The surface this minibinder covers is made mostly of loops, where an exposed phenylalanine lies beside a run of glycines and a polar pocket lined with serine and arginine. It belongs to an NAD(P)H-dependent oxidoreductase from Desulfovibrionaceae.

Target sequence: MNDTLHFLGISGSLRRQSRNTGLLRCAARSLPEGVSMDIADISDLPLYNEDMEKPASAARLIDQIRRADALVLACPEYNYSWAPALKNALDWPSREPGNKVLAGKPVAILGAGGGMGTSRSQYHVRQSCVCFDLRPLNKPEFFSNAFSASFDQDGNLVDDKLIAQVAAMMRALADWTRLVSGK

Starting binder, 63 residues: QRLDFDENSEEFDFYFAALLEDAAQAFGIDPDDEDDADVLALLRLFRENGGDDVATIRRFLQR

In silico complex, binder last:
């Protein structure tokens, strides 16, 4: 009997019509059998501050991550690097005792941006996975042009070739997750 | 330059990428940031002007 996997999508963009959030909606509709997915809301997550009592938004996100078998990170590229909201969404759980919320967790990484498809920010994310002790899927990669006709005005991915690539990534992440976790 | 083809075509995407590259250099815009207000304004105006880059830049400077 196959165990059901649960993915959690986190977009680094807070904008309603973000193509990065649209990639997560596409991923959630392109899951292999035995996989479910939610998309986190990080719009109310304050910047990490050790002096701050853990807010309800951080506690909710940490609980969502703890329960997820894998993460799907949609990575905007701001100034060649991370969108700060995405980094912050990983910084909060990284401070949990023993890093037990993040450590060993499989991750898929994708993005929508300019002509480089967020490839530079995605590489910065992969660098940080070393310290977070996350287990990123190496292949397939996914880079997309947010300004192209592949996305509609609401930020949804509507390009069948790219949708198939997202679906392939979700299958690869499911396989990777079962391998890493022994499921 | 006004385009006579579908705004959902690869040709439209190509010309917008060229406009965005030029505008980014001229105005210090991050062309990779899908959340940047100037990038979003350029895209909206380019679509409204049927892919006419001169009209798009003119309107961008006047907003």
């Amino acid at each position: 009997m196959n165990d059901t996997l649960h993915f959690l999508g986190i977009s680094g963009s807070l904008r309603r019509q973000s193509r990065n959030t649209g990639l997560l909606r596409c991923a959630a509709r392109s899951l292999p059998e035995g996989v479910s997915m939610d998309i986190a809301d990080i719009s109310d997550l304050p910047l990490y501050n050790e002096d701050m009592e853990k807010p309800a938004s951080a506690a909710r996100l940490i609980d969502q991550i703890r329960r997820a078998d894998a993460l799907v990170l949609a990575c905007p590229e701001y100034n060649y690097s991370w969108a700060p909201a995405l980094k912050n969404a990983l910084d909060w759980p990284s401070r949990e005792p023993g890093n037990k919320v993040l450590a060993g967790k499989p991750v898929a990484i994708l993005g929508a941006g300019g002509g480089m498809g967020t490839s530079r920010s995605q590489y910065h994310v992969r660098q940080s996975c070393v310290c977070f002790d996350l287990r990123p899927l190496n292949k397939p990669e996914f880079f997309s042009n947010a300004f192209s006709a592949s996305f509609d005005q609401d930020g949804n991915l509507v390009d069948d070739k790219l949708i198939a690539q997202v679906a392939a990534m979700m299958r690869a992440l499911a396989d990777w997750t079962r391998l890493v976790s022994g499921k | 330059q006004r385009l006579d083809f579908d705004e959902n075509s690869e040709e439209f995407d190509f010309y917008f990428a060229a406009l965005l590259e030029d505008a980014a250099q001229a105005f210090g815009i991050d062309p990779d940031d899908e959340d940047d207000a100037d990038v979003l304004a350029l895209l909206r105006l380019f679509r409204e002007n049927g892919g006419d880059d001169v009209a798009t830049i003119r309107r961008f400077l006047q907003r």

The binder's first two helices gather around target F147, while the acidic loop between them reaches toward target R15, Y78 and R120. All structures and binding effects here are computed, and experiments might tell a different story. Each variant is built on and compared with the reference, the best design so far. Replacements are always in the binder.

Problem. Binder F16 rests against target F147, and binder D33 against target Y78. What follows from F16→S with D33→P?

Solution. The variant is far less likely to bind, by the model, and has no reliable placement on the target. Serine may leave a hydrophobic gap, or proline may distort the loop. The starting design remains the reference.

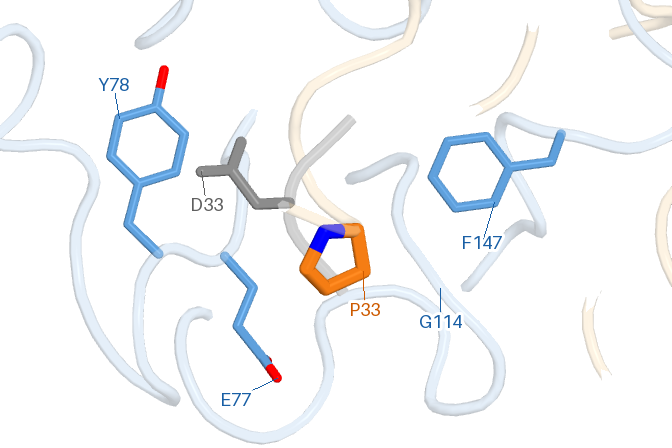
D33→P, overlaid on the reference pose, with the old side chain gray, the new one orange, and target E77, Y78, G114 and F147 blue. The close-ups each come from a single predicted structure, whose polar contacts are dashed; only those that persist from model to model count as bonds in the text.

Problem. Binder D13 touches target S148 and hydrogen-bonds to the target backbone at A149. Binder D32 meets target E77 and G114 and forms a salt bridge with target R120. How do D13→T and D32→E fare?

Solution. They come out about level in the prediction and are not kept. T13 preserves the old contacts. E32 hydrogen-bonds along the target backbone from G114 to T118, but loses the salt bridge and stays near the negative target E77, so gains and losses may cancel.

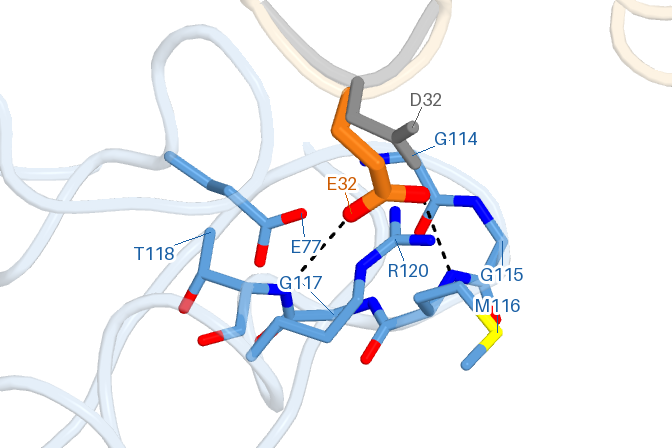
D32→E beside target E77, G114 through T118, and R120.

Problem. Binder D33 lies against target Y78, while binder R59, in the third helix, has no lasting target contact. What do D33→N and R59→L do?

Solution. This variant is superior by the score and becomes the reference. N33 still meets target Y78, and binder D35 now also presses against target R15. Removing a charge from a crowded acidic loop may help it settle, though L59 could contribute too.

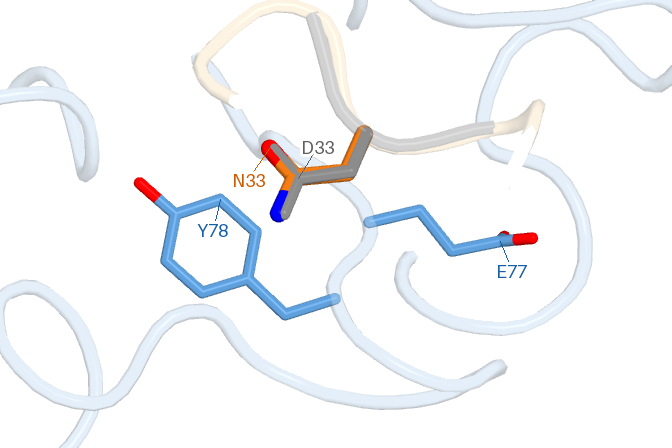
D33→N near target E77 and Y78.

Problem. Binder N8 grazes target A149, binder N33 touches target Y78, and binder L40 leans on target R15. What comes of N8→L, N33→L and L40→E?

Solution. The variant comes out far behind in the prediction, with no dependable binding arrangement. Glutamate near an arginine looks attractive, but it sacrifices a nonpolar contact and adds charge near the acidic loop. Either new leucine could also be responsible.

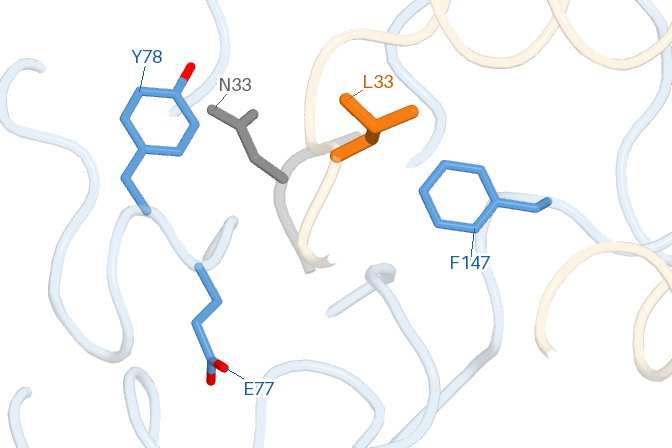
N33→L, overlaid on the reference pose, with target E77, Y78 and F147.

Problem. Binder F16 contacts target F147, and binder R47 sits near another positive charge, target R19. What is the effect of F16→M with R47→M?

Solution. By the score the variant is greatly inferior, and its position on the target is uncertain. Losing the contact between aromatic rings probably outweighs any relief from charge repulsion.

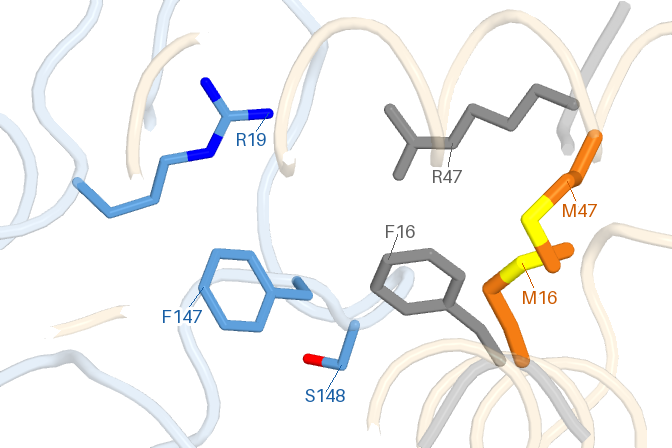
R47→M and F16→M, overlaid on the reference pose, with target R19, F147 and S148.

Problem. Binder E34 forms a salt bridge with target R15 and hydrogen bonds with target S18, R19 and N20. Binder P31 skims target G114 and F147, and binder L40 meets target R15. What about P31→L, E34→R and L40→M?

Solution. Binding becomes much less likely, by the model, which settles on no clear complex. The charge reversal is the main suspect, since it puts arginine in a pocket already flanked by arginines.

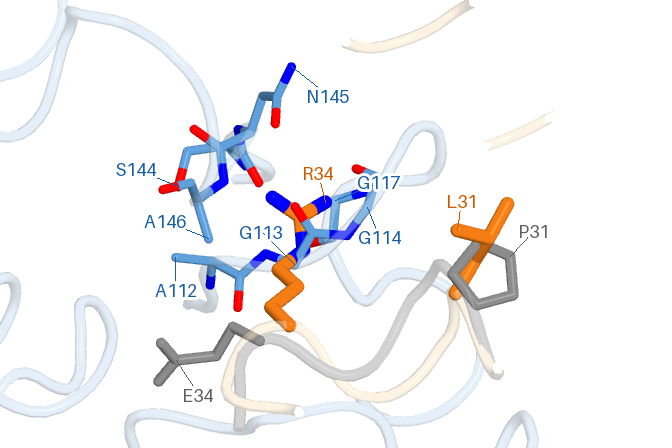
E34→R and P31→L, overlaid on the reference pose, near target A112 through G114 and S144 through A146.

Problem. Binder A17 has no regular target partner, binder D32 lies between target E77 and R120, and binder V39 touches target F147. Where do A17→M, D32→N and V39→A lead?

Solution. The variant comes out ahead in the prediction, and all three replacements are carried forward. M17 reaches target G114 and F147, while A39 still touches that ring. N32 hydrogen-bonds to target R120 and, backbone to backbone, to target G114. Added hydrophobic contact and less repulsion from target E77 are both plausible causes.

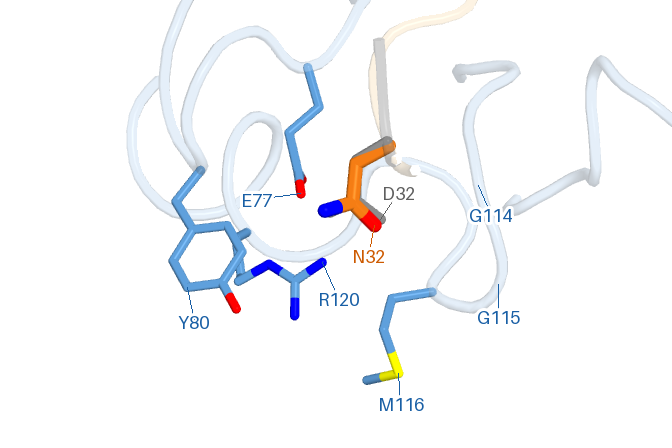
D32→N among target E77, Y80, G114 and R120.

Problem. Binder D35 hydrogen-bonds to target S13 and Y78 and pairs its charge with target R15, which binder L40 also touches. How does the design respond to D35→E and L40→Y?

Solution. It falls far behind in the prediction and cannot be placed with confidence. Glutamate keeps the charge but may overshoot these partners, and tyrosine may crowd target R15.

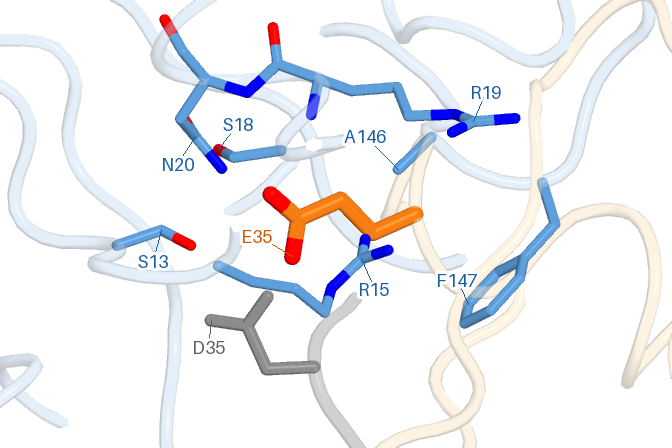
D35→E, overlaid on the reference pose, near target S13, R15, S18, R19 and N20.

Problem. Binder F16 and A39 both contact target F147, and binder N32 links to target G114 and R120. What happens with F16→Y, N32→G and A39→R?

Solution. The result is much inferior by the score, with no trustworthy docking. A hydroxyl and a large charged group probably suit the hydrophobic cluster poorly, while glycine may loosen the loop.

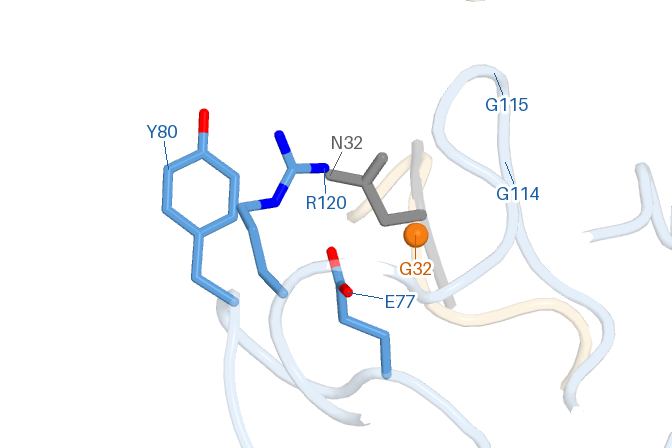
N32→G, overlaid on the reference pose, with target E77, Y80, G114 and R120.

Problem. Neither binder E10, in the first helix, nor binder Q62, in the third, keeps contact with the target. What do E10→P and Q62→A bring?

Solution. By the model this variant is more likely to bind, and it becomes the reference. Neither new residue engages the target, so the contacts do not explain the gain. Proline near the start of a helix and alanine within one might steady the fold.

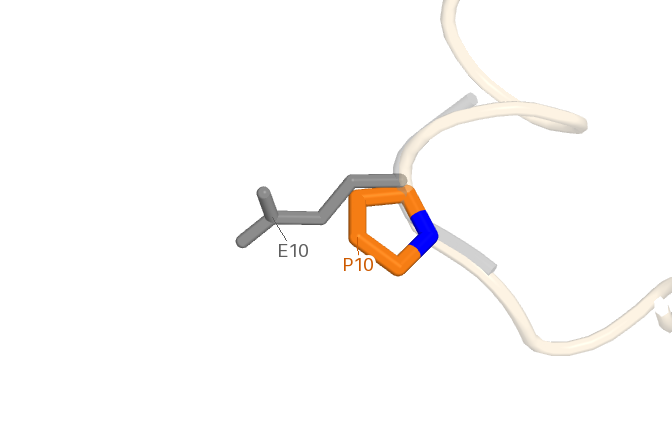
E10→P, with no target residue near enough to draw.

Problem. Binder F5 has no persistent target contact, binder N8 now rests on target A149, and binder N32 hydrogen-bonds to target R120 and G114. How do F5→L, N8→K and N32→S compare?

Solution. The variant comes out behind in the prediction. K8 only brushes target A149, and L5 still lacks a partner. S32 gains a bond to the backbone of target E77 but loses target R120, perhaps because serine is too short. Either diminished contact could matter.

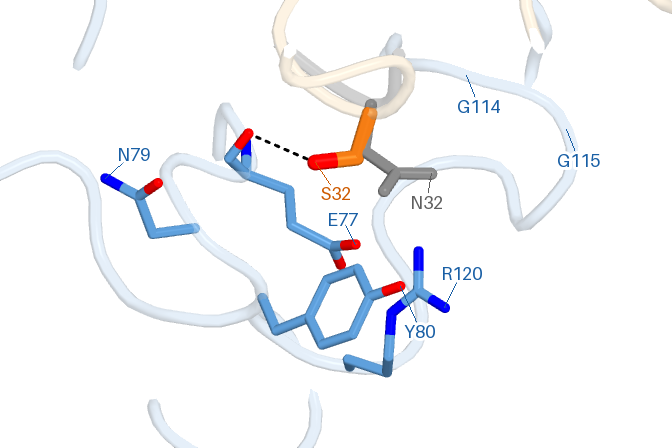
N32→S beside target E77, N79, G114 and R120.

Problem. Binder D13 and D30 hydrogen-bond to the target backbone at A149 and N79 respectively, and binder E34 fills the pocket by target R15. What results from D13→G, D30→N and E34→D?

Solution. This combination is far less likely to bind, by the model, and its placement is unresolved. Aspartate may be too short to span the pocket, and glycine may weaken the first helix. The part played by N30 is unknown.

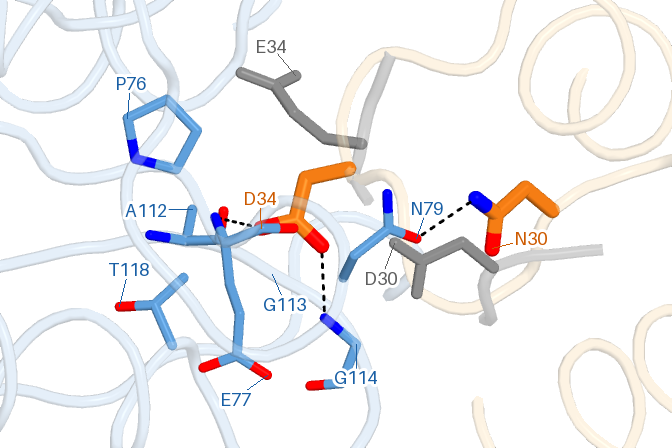
E34→D and D30→N, with target E77, N79 and A112 through G114.

Problem. Binder M17 lies on target G114 and F147, and binder N32 sits beside target E77 while bonding to target R120. What do M17→F and N32→D change?

Solution. The pair is inferior by the score. F17 contacts target N145, F147 and S148 but leaves target G114. D32 restores the salt bridge to target R120, along with the like charge next to target E77. That repulsion, or a ring less adaptable than methionine, could explain the drop.

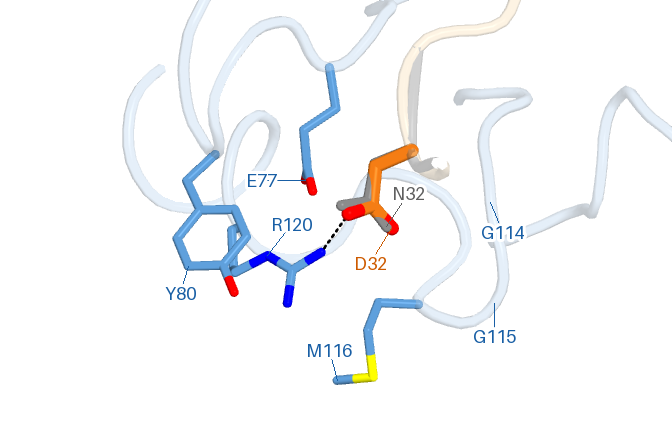
N32→D among target E77, Y80, G114 and R120.

Problem. Binder D30 bonds to the backbone of target N79, binder E34 pairs with target R15, and binder R47 lightly meets target F147 through A149. What follows from D30→Y, E34→D and R47→I?

Solution. In the prediction the variant lands far behind, without a convincing complex. Shortening E34 is again a suspect, although the bulky tyrosine could disturb the loop by itself.

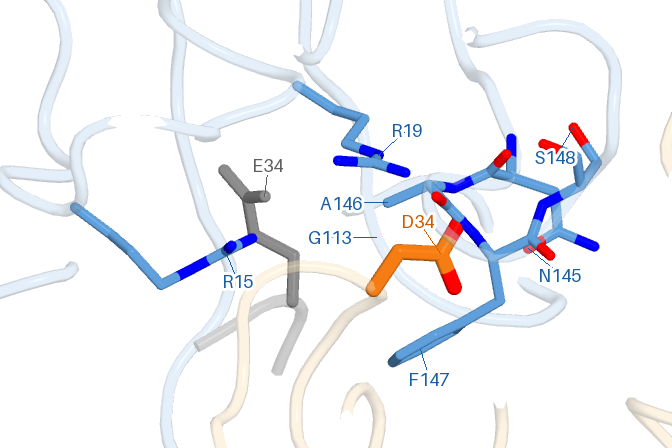
E34→D, overlaid on the reference pose, near target R15, R19, A146 and F147.

Problem. Binder L20 and A39 touch target F147 from neighbouring helices. How do L20→F and A39→I fare?

Solution. They leave the design far inferior by the score. I39 still meets target F147, but F20 makes no lasting contact, and binder L43 loses the ring as well. The larger side chains probably overfill the space around it.

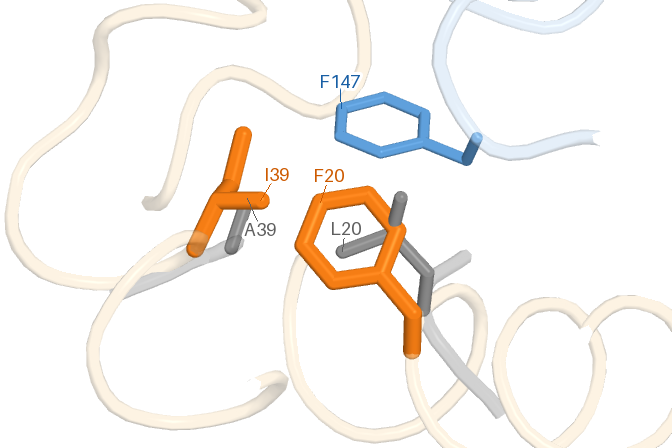
A39→I and L20→F with target F147.

Problem. Binder F16 sits against target F147, and binder D30 hydrogen-bonds to the backbone of target N79. What about F16→L with D30→F?

Solution. The model finds binding much less likely and offers no firm arrangement. Phenylalanine cannot supply the side-chain hydrogen bonds of aspartate, and leucine may cover the target ring less fully.

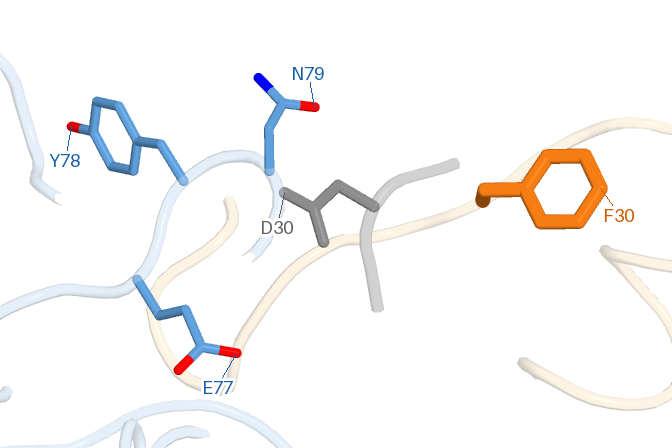
D30→F, overlaid on the reference pose, with target E77, Y78 and N79.

Problem. In the binder loop, D30 meets target N79, N33 meets target Y78, and D35 bonds to target S13, R15 and Y78. Where do D30→E, N33→D and D35→K lead?

Solution. The variant ends up far behind in the prediction, its position in doubt. Lysine probably turns attraction to target R15 into repulsion, and the other replacements may add to the cost.

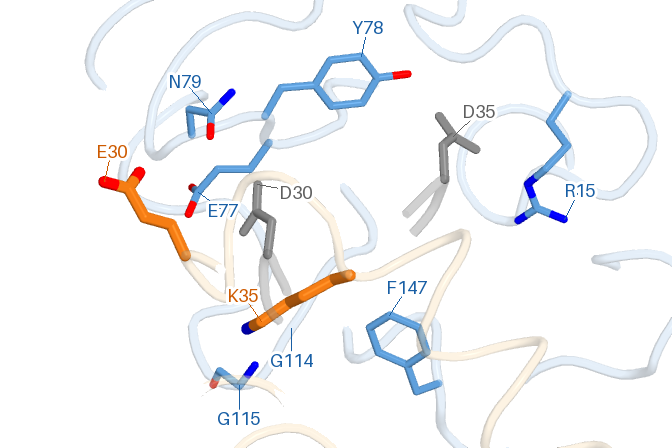
D35→K and D30→E, overlaid on the reference pose, near target R15, E77, Y78 and N79.

Problem. Binder N33 leans on target Y78, and binder E34 bonds to target R15, S18, R19 and N20. What is the effect of N33→G and E34→I?

Solution. By the score this variant is greatly inferior, and no reliable complex emerges. Isoleucine has no carboxylate to satisfy the polar pocket, which is a likely cause, while glycine offers target Y78 no side chain.

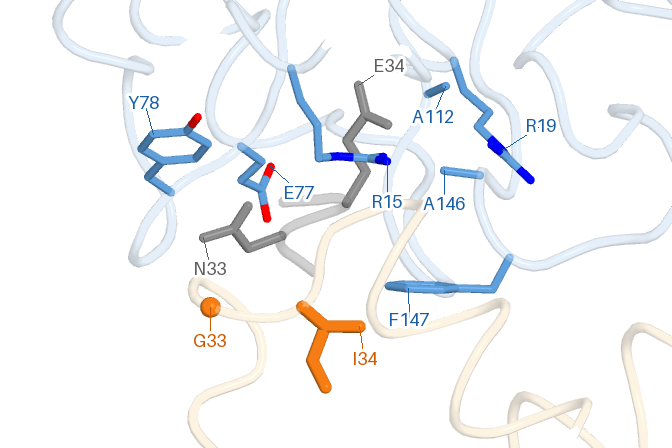
E34→I and N33→G, overlaid on the reference pose, near target R15, R19, Y78 and F147.

The best design overall carries E10→P, A17→M, D32→N, D33→N, V39→A, R59→L and Q62→A. By the model it is far more likely to bind than the start, and its interface is confidently predicted.

Final sequence: QRLDFDENSPEFDFYFMALLEDAAQAFGIDPNNEDDADALALLRLFRENGGDDVATIRLFLAR

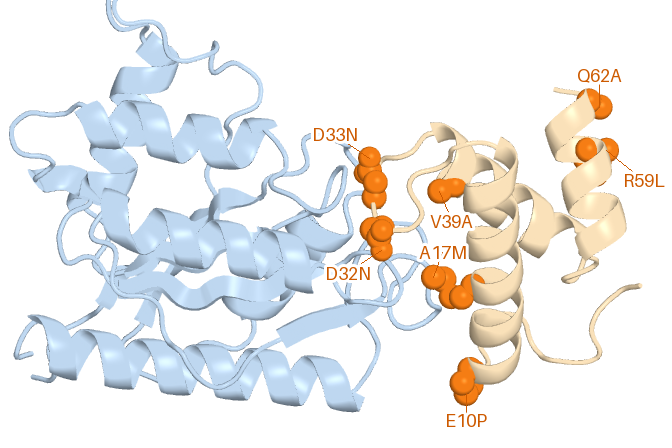
The final complex, with the target pale blue, the binder pale orange, and side chains that differ from the start as orange spheres.

What, then, does this target want? The predictions favor a closely fitted hydrophobic cup around target F147, formed by binder F16, M17, L20, A39 and L43. They favor phenylalanine at 16, flexible methionine at 17 and modest size at 20 and 39. Variants that replace F16, or enlarge positions 20 and 39, fall far behind.

The predictions also favor keeping the acidic anchors: binder E34 in the pocket of target R15, S18, R19 and N20, binder D35 against target S13, R15 and Y78, and binder D30 at the backbone of target N79. Binder L40 supplies a nonpolar contact with target R15. At binder positions 32 and 33, near target E77 and Y78, the preferred designs carry neutral asparagine.

Because the replacements come in groups, each preference is an inference. Together they argue against changing the length or charge of the anchors, placing an acid beside target E77, and bringing charge or excess bulk into the cup around target F147.